Engineer: The target is a bacterial ABM domain-containing protein: MHTVIRHYSGAGASELAGQISAQAEGVEAGIRSVPGVISYALVKTVDGCISITVCEDKVGADQSVKAAAEFVRDKCTAQASPPVVSEGETVIHFIT

The starting nanobody, numbered sequentially along the chain, is: EVQLVESGGGLVQAGGSLRLSCVASGIIYEDDAIAWYRQPPGNERDWVATIFGDITLYADSVKGRFTVSRDNAKNTLYLQMNSLEPEDTATYYCWDSERRIWGQGTLVTVSS

Backbone model:
């Protein structure tokens, strides 16, 4: 089990977060296209956004990163820096 | 229980067209994302296209050539493939995101 966090911040990130939020169903469609994704959260922050993706393995995580990047490239126009990506082994994951 | 069955595969010459079908044995809701994948011989499955409600998404390699659509009355998804290239040769699968199930696959062979 592997978790990937993508963090958009800095110049242009607030505009990008607005564009992503306005197209939330398109983001959902892209992430749902990845079979290895277990769960997904998209978080609007004060100056940008964060995505948290939990996957079966590193392969699913890499596919989810690709799907997210393609969505931003194709569906967004904001001039923002690439996200800071953090990832690692998922130690605890549950839904209540 | 939902099962997915792909059909419409076959042999076609480069530049040709083919339409694949994915028939579901149950109701597919609009809030369910259904994806087409393909597996070239000896390679991994690659994402091709997704339909989720009115939203369609395409891989770069098929944009402008492939179109995904849905007929809810028939519980059927379609993949219209135009301007086919030898690189499009693969077994094509549909995948249901809500139920996390695959179809059996349909083979497409594009000859030069």
């Amino acid at each position: 089990m592997h978790t990937v966090i993508r963090h958009y911040s800095g110049a242009g990130a607030s505009e990008l977060a607005g564009q992503i939020s306005a197209q939330a169903e398109g983001v959902e469609a892209g992430i749902r296209s990845v079979p290895g994704v277990i769960s997904y959260a998209l978080v609007k922050t004060v100056d940008g956004c964060i995505s948290i993706t939990v996957c079966e393995d590193k392969v699913g995580a890499d596919q989810s990163v690709k799907a997210a990047a393609e969505f931003v490239r194709d569906k967004c126009t904001a001039q923002a820096s690439p996200p800071v990506v953090s990832e690692g082994e998922t130690v605890i994951h549950f839904i209540t | 229980e939902v099962q997915l069955v792909e059909s419409g595969g076959g042999l076609v010459q480069a530049g040709g067209s083919l339409r694949l079908s994915c028939v579901a044995s149950g109701i597919i809701y609009e809030d369910d994302a259904i994806a087409w994948y393909r597996q070239p011989p000896g390679n991994e499955r690659d994402w091709v296209a997704t339909i989720f409600g009115d939203i369609t998404l395409y891989a770069d390699s098929v944009k402008g050539r492939f179109t995904v659509s849905r007929d809810n009355a028939k519980n059927t998804l379609y993949l219209q493939m135009n301007s086919l290239e030898p690189e499009d040769t693969a077994t094509y699968y549909c995948w249901d995101s809500e139920r996390r199930i695959w179809g059996q696959g349909t083979l497409v062979t594009v000859s030069s």

Analyst: All structures and binding outcomes here are computed predictions, not assay measurements.

Engineer: The first variant puts lysine in place of binder Phe52, aspartate in place of Ser97 and tyrosine in place of Arg100. On the target, Phe52 touches Glu28 and Ala29, Ser97 touches Arg32, and Arg100 pairs with Glu56 while hydrogen-bonding to the Pro35 and Val37 backbone.

Analyst: It greatly underperforms in silico, with no reliable pose. Losing both aromatic packing and the arginine's bonds could explain that.

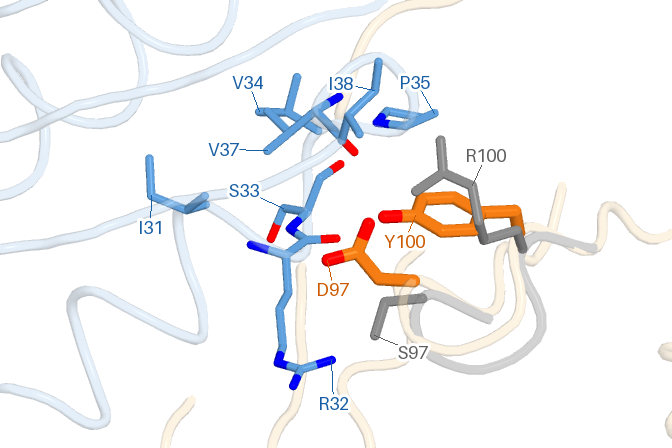
Tyrosine in place of Arg100 and aspartate in place of Ser97, overlaid on the earlier pose near target Arg32, Pro35 and Val37, with old side chains gray, new ones orange and target residues blue. Each close-up shows one of several predicted models, with close polar atoms joined by dashes; the text follows the consensus of the predictions, so the two can differ.

Engineer: What about tyrosine in place of Phe52, lysine in place of Gly53, valine in place of Ile55 and histidine in place of Arg99? Ile55 rests on target Glu25 and Gly26; Gly53 and Arg99 make no lasting contact.

Analyst: This is expected to be a stronger binder and becomes the incumbent. In CDR2, Tyr52 hydrogen-bonds to target Glu28 and adds packing with Glu25 and Arg32, Lys53 forms a salt bridge with Glu25, and Val55 also reaches Ala29. His99 stays clear. A hydroxyl and a positive charge plausibly suit this acidic helix.

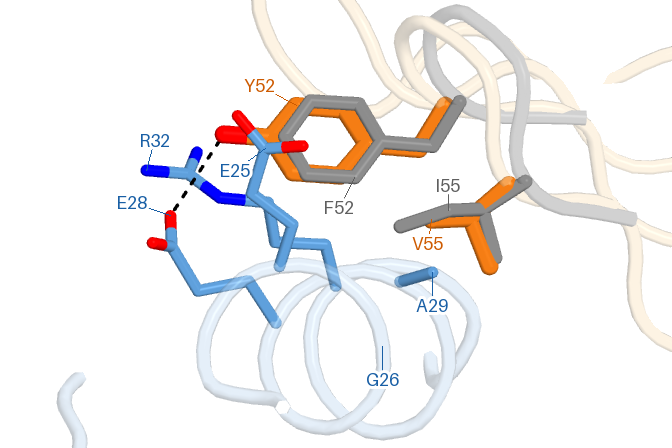
Tyrosine in place of Phe52 and valine in place of Ile55, beside target Glu25, Glu28 and Ala29.

Engineer: Suppose Val55 stays, with phenylalanine in place of Tyr52, glycine in place of Lys53 and arginine in place of the noncontacting His99. Tyr52 and Lys53 currently engage the target's glutamates.

Analyst: That is predicted to weaken binding. Phe52 keeps the packing, but the Glu28 and Glu25 bonds vanish, although binder Glu98 pairs with target Arg32. Those lost bonds probably matter, individually or together.

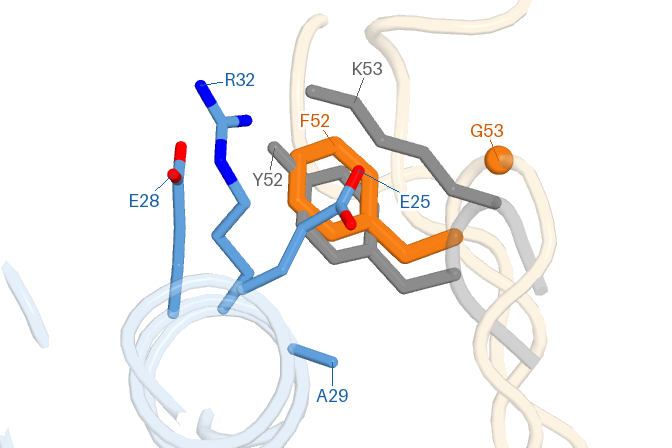
Phenylalanine in place of Tyr52 and glycine in place of Lys53, near target Glu25 and Glu28.

Engineer: Back on the incumbent, how about valine in place of Tyr52, methionine in place of Leu57 and glutamate in place of Arg100? Leu57 lies against target Ala29.

Analyst: Predicted binding is far weaker, and no pose is dependable. Glutamate at 100 might repel target Glu56, and valine offers neither ring nor hydroxyl.

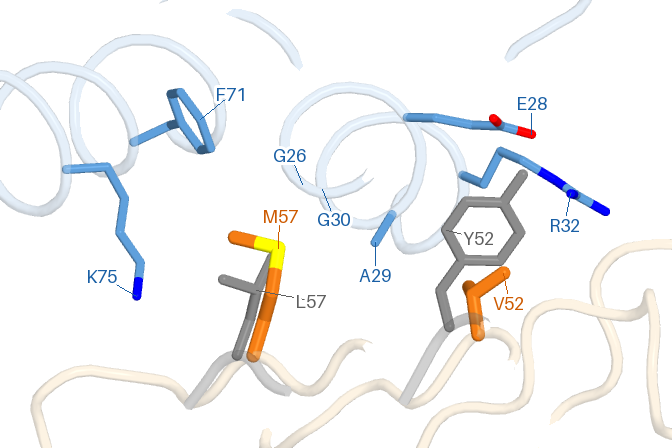
Valine in place of Tyr52 and methionine in place of Leu57, around target Glu28, Ala29 and Gly30.

Engineer: Take serine in place of Thr50, aspartate in place of Tyr52, asparagine in place of Lys53 and isoleucine in place of Arg100. Thr50 touches and hydrogen-bonds to target Ser33.

Analyst: The variant underperforms badly in silico and finds no convincing placement. It removes the positive partners of target Glu25 and Glu56 and brings an acid toward Glu28, all likely unfavorable.

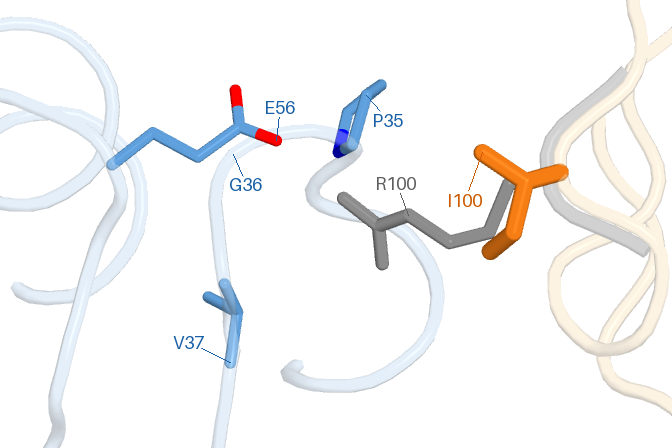
Isoleucine in place of Arg100, overlaid on the earlier pose by target Pro35, Val37 and Glu56.

Engineer: And phenylalanine in place of Ala35, proline in place of Thr50, phenylalanine in place of Tyr52 and isoleucine in place of Val55? Ala35 only grazes target Ser33, while Val55 covers Glu25, Gly26 and Ala29.

Analyst: Expect a much weaker binder, without a trustworthy pose. The starting design accommodates Phe52 and Ile55, so suspicion falls on bulk at 35 or proline distorting the strand at 50.

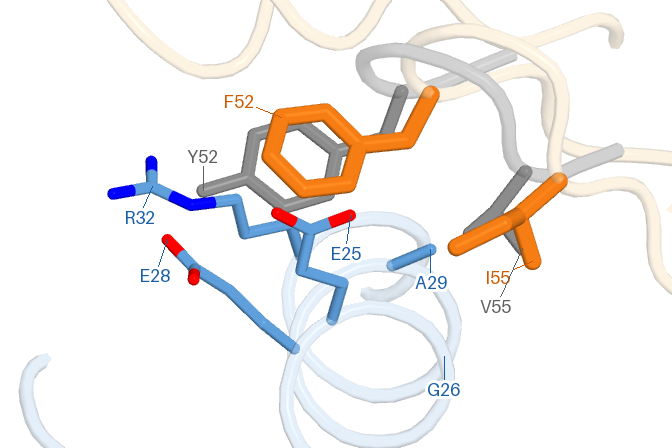
Phenylalanine in place of Tyr52 and isoleucine in place of Val55, facing target Glu25, Glu28 and Ala29.

Engineer: Consider methionine in place of Ile34, glycine in place of Tyr52, threonine in place of Val55 and leucine in place of Thr56. Unlike the helix-facing Tyr52 and Val55, Ile34 and Thr56 lack steady contacts.

Analyst: It underperforms in silico. Gly52 merely brushes target Ala29, Thr55 keeps only Gly26, and binder Leu57 loses Ala29. Binder Asp54 now sits near the like-charged target Glu25. Leu56 gains a backbone hydrogen bond with target Lys75, apparently too little to offset the lost packing.

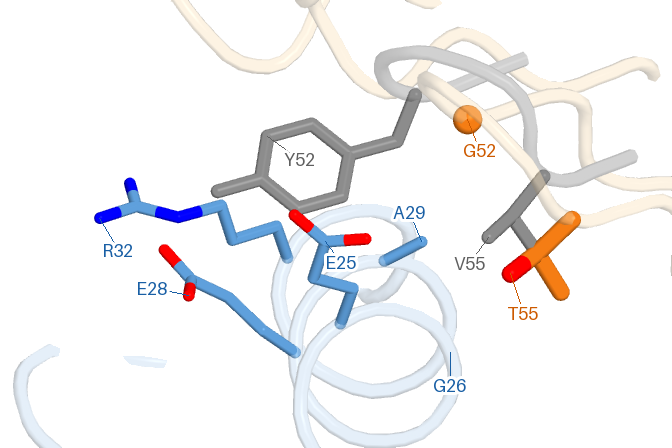
Glycine in place of Tyr52 and threonine in place of Val55, opposite target Gly26 and Ala29.

Engineer: What of aspartate in place of Tyr29, arginine in place of Tyr52, lysine in place of Val55 and arginine in place of His99? Of these, only Tyr52 and Val55 steadily touch the target.

Analyst: These changes are predicted to weaken binding sharply, leaving the pose uncertain. Even near glutamates, long charged chains may be poor substitutes for close packing around target Gly26 and Ala29.

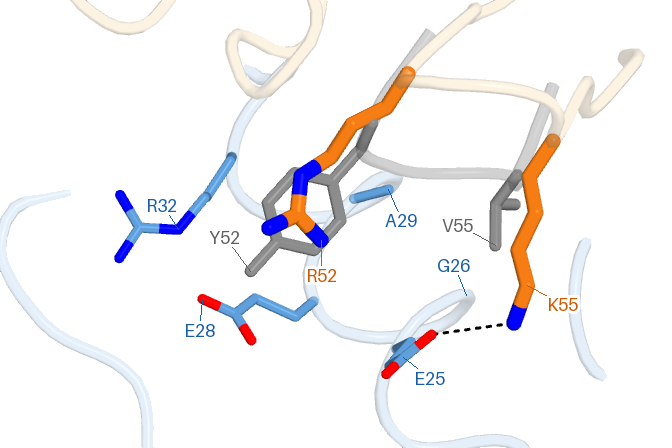
Arginine in place of Tyr52 and lysine in place of Val55, near target Glu25, Gly26 and Glu28.

Engineer: How do leucine in place of Ala33, isoleucine in place of Thr50 and arginine in place of Leu57 fare? The originals touch target Arg32, Ser33 and Ala29, respectively.

Analyst: They underperform by a wide margin in silico, with no credible pose. Each is larger, so crowding is plausible, and isoleucine lacks the hydroxyl for bonding to target Ser33.

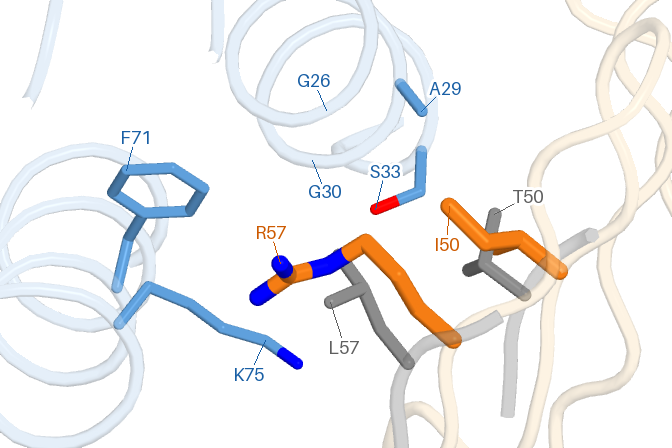
Arginine in place of Leu57 and isoleucine in place of Thr50, by target Ala29, Gly30 and Ser33.

Engineer: Now alanine in place of Val55, tyrosine in place of Trp95 and isoleucine in place of Ser97. In CDR3, Trp95 contacts target Ser33 and Pro35, and Ser97 meets Arg32.

Analyst: A far weaker binder is expected, and its placement is unresolved. Smaller side chains at 55 and 95 may leave gaps, while isoleucine could crowd target Arg32.

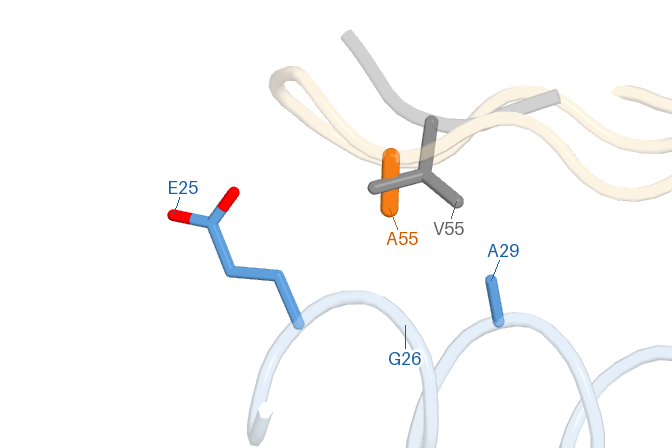
Alanine in place of Val55, beside target Glu25, Gly26 and Ala29.

Engineer: Then isoleucine in place of Ala35, asparagine in place of Tyr52, phenylalanine in place of Leu57 and glutamine in place of Arg100? The originals span the target from its helix to Glu56.

Analyst: In silico it underperforms severely, giving no reliable complex. Glutamine cannot form the salt bridge, and the larger residues at 35 and 57 may fit poorly.

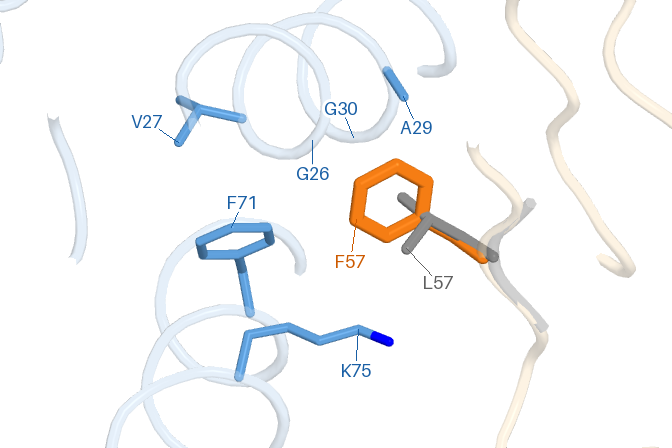
Phenylalanine in place of Leu57, overlaid on the earlier pose near target Ala29, Gly30 and Phe71.

Engineer: Another variant has serine in place of Ala35, serine in place of Thr50, phenylalanine in place of Tyr52 and tyrosine in place of Arg100. The first two originals adjoin target Ser33; the others bond to Glu28 and Glu56.

Analyst: It is predicted to weaken binding greatly. Ser50 keeps the hydrogen bond to target Ser33 but not the packing, and Phe52 loses the Glu28 bond. Tyr100 scarcely reaches target Val37, forfeiting the backbone bonds and salt bridge, which I suspect is especially costly.

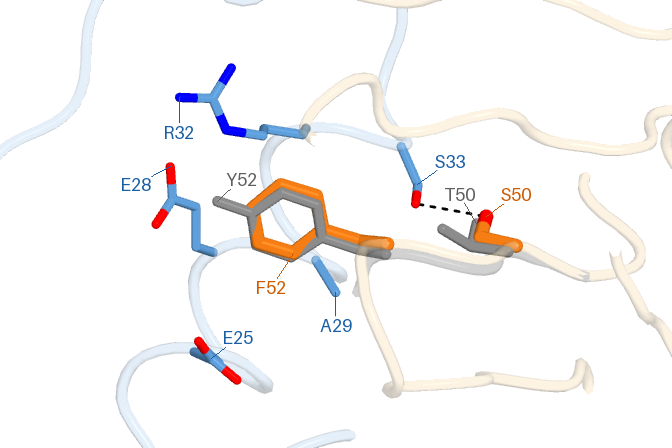
Phenylalanine in place of Tyr52 and serine in place of Thr50, near target Glu28, Arg32 and Ser33.

Engineer: What about leucine in place of Ala33, glutamine in place of Tyr52 and lysine in place of Arg100? Ala33 and Tyr52 both touch target Arg32, and Arg100 grips the following loop.

Analyst: The prediction is a much weaker binder with no settled pose. Lysine preserves the charge but perhaps not arginine's spread of hydrogen bonds, though the other changes could equally be responsible.

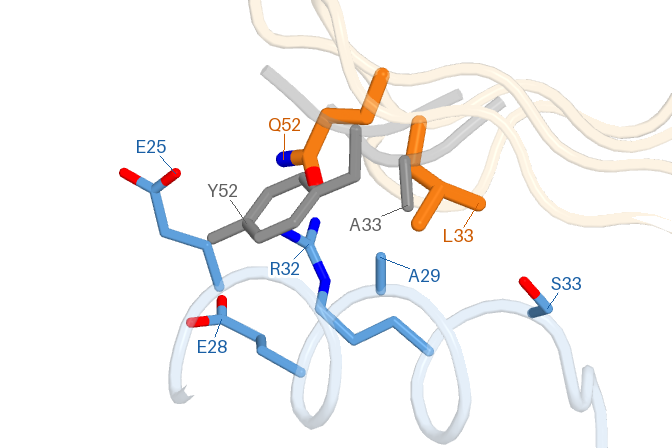
Glutamine in place of Tyr52 and leucine in place of Ala33, around target Glu28 and Arg32.

Engineer: And isoleucine in place of Tyr29, valine in place of Ile34 and serine in place of Asp54? None of the originals consistently touches the target.

Analyst: This outperforms in silico and becomes the incumbent. Ser54 just brushes target Glu25, while Ile29 and Val34 in CDR1 stay out of contact. The contacts explain little, although removing an acid near Glu25 might ease repulsion.

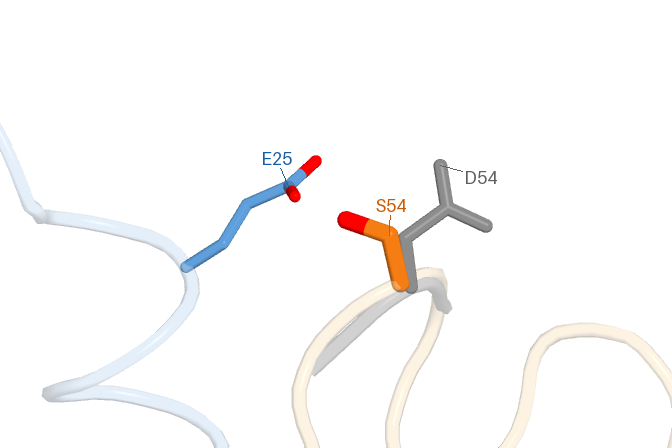
Serine in place of Asp54, next to target Glu25.

Engineer: From there, take arginine in place of Tyr52, phenylalanine in place of Lys53, phenylalanine in place of Val55 and leucine in place of Trp95. The first three originals engage the target's helix; Trp95 rests on its Pro35.

Analyst: Binding is predicted to weaken drastically, with no dependable pose. Phe53 cannot pair with target Glu25, Phe55 may be too bulky, and Leu95 offers no ring for Pro35.

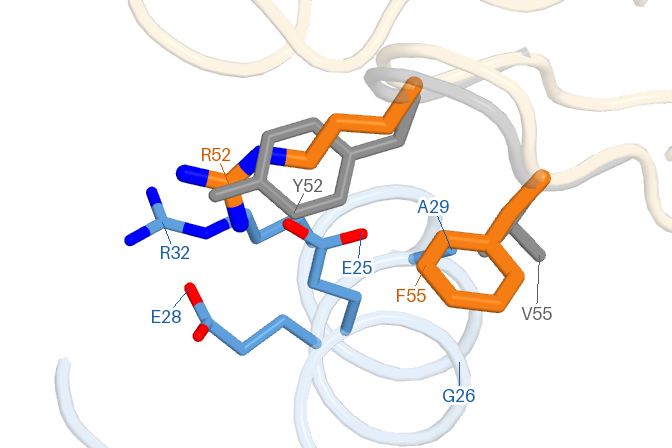
Arginine in place of Tyr52 and phenylalanine in place of Val55, overlaid on the earlier pose by target Glu25, Gly26 and Glu28.

Engineer: How about leucine in place of Ala33, serine in place of Thr50, valine in place of Leu57 and asparagine in place of Arg100? Their target partners include Arg32, Ser33, Ala29 and Glu56, respectively.

Analyst: It heavily underperforms in silico and yields no convincing pose, despite retaining Tyr52 and Lys53. Short, neutral asparagine probably cannot replace the arginine, but the altered packing may also contribute.

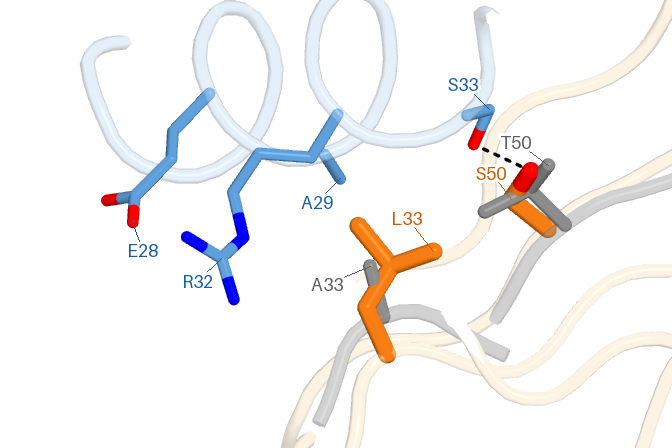
Leucine in place of Ala33 and serine in place of Thr50, against target Arg32 and Ser33.

Engineer: And serine in place of Tyr52, threonine in place of Val55 and methionine in place of Leu57? All the originals touch target Ala29.

Analyst: That is expected to be a far weaker binder. Ser52 and Ser54 hydrogen-bond to target Glu25, but Lys53 loses its salt bridge. Thr55 makes only glancing contact, while Met57 lies on target Ala29 and Gly30. The new polar contacts seemingly cannot replace the ring and charge pair.

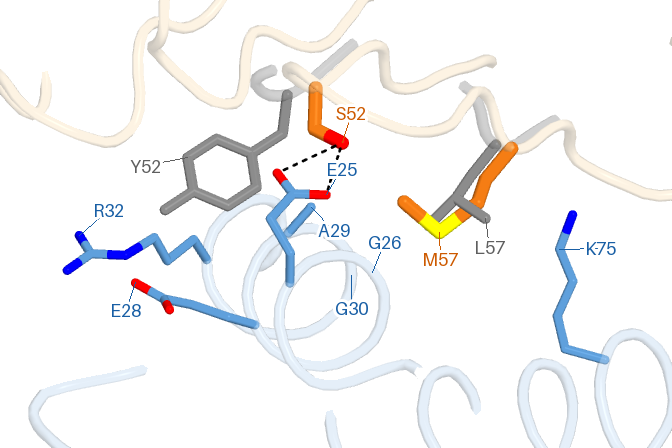
Methionine in place of Leu57 and serine in place of Tyr52, near target Glu25, Ala29 and Gly30.

Engineer: Which design comes out best overall?

Analyst: The incumbent, carrying Ile29, Val34, Tyr52, Lys53, Ser54, Val55 and His99. It has a confident modelled interface and is expected to bind far more strongly than the start: EVQLVESGGGLVQAGGSLRLSCVASGIIIEDDAVAWYRQPPGNERDWVATIYKSVTLYADSVKGRFTVSRDNAKNTLYLQMNSLEPEDTATYYCWDSEHRIWGQGTLVTVSS

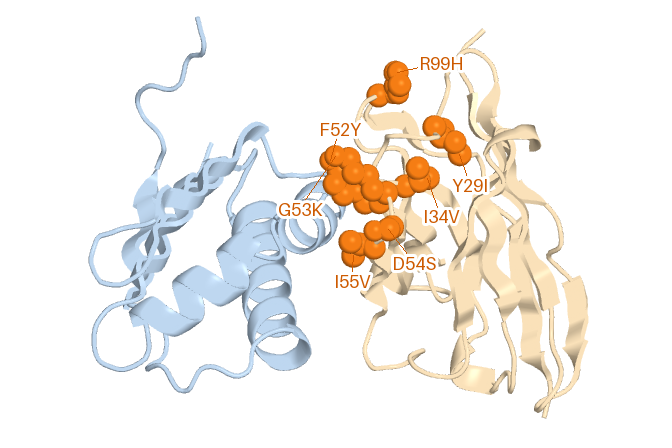
The final complex, with the target pale blue, the binder pale orange and changed side chains as orange spheres.

Engineer: What does this target want from a binder?

Analyst: Along its acidic helix, the predictions favor a hydroxyl-bearing ring at binder position 52 for Glu28, lysine at 53 for Glu25, and aliphatic residues at 55 and 57 over Ala29. They favor small residues at binder positions 33 and 97 beside target Arg32, and threonine at 50 for Ser33.

At the target's loop, binder Tyr37, Trp95 and Trp102 surround Pro35, and Arg100 bonds to both the backbone and Glu56. Framework Asp60 and Lys63 pair with target Arg73 and Asp74.

The predictions argue against replacing binder Arg100, losing the ring at 52, adding bulk at 33 or 35, or placing acids near the target's glutamates. Because changes always come in groups, each of these preferences remains an inference.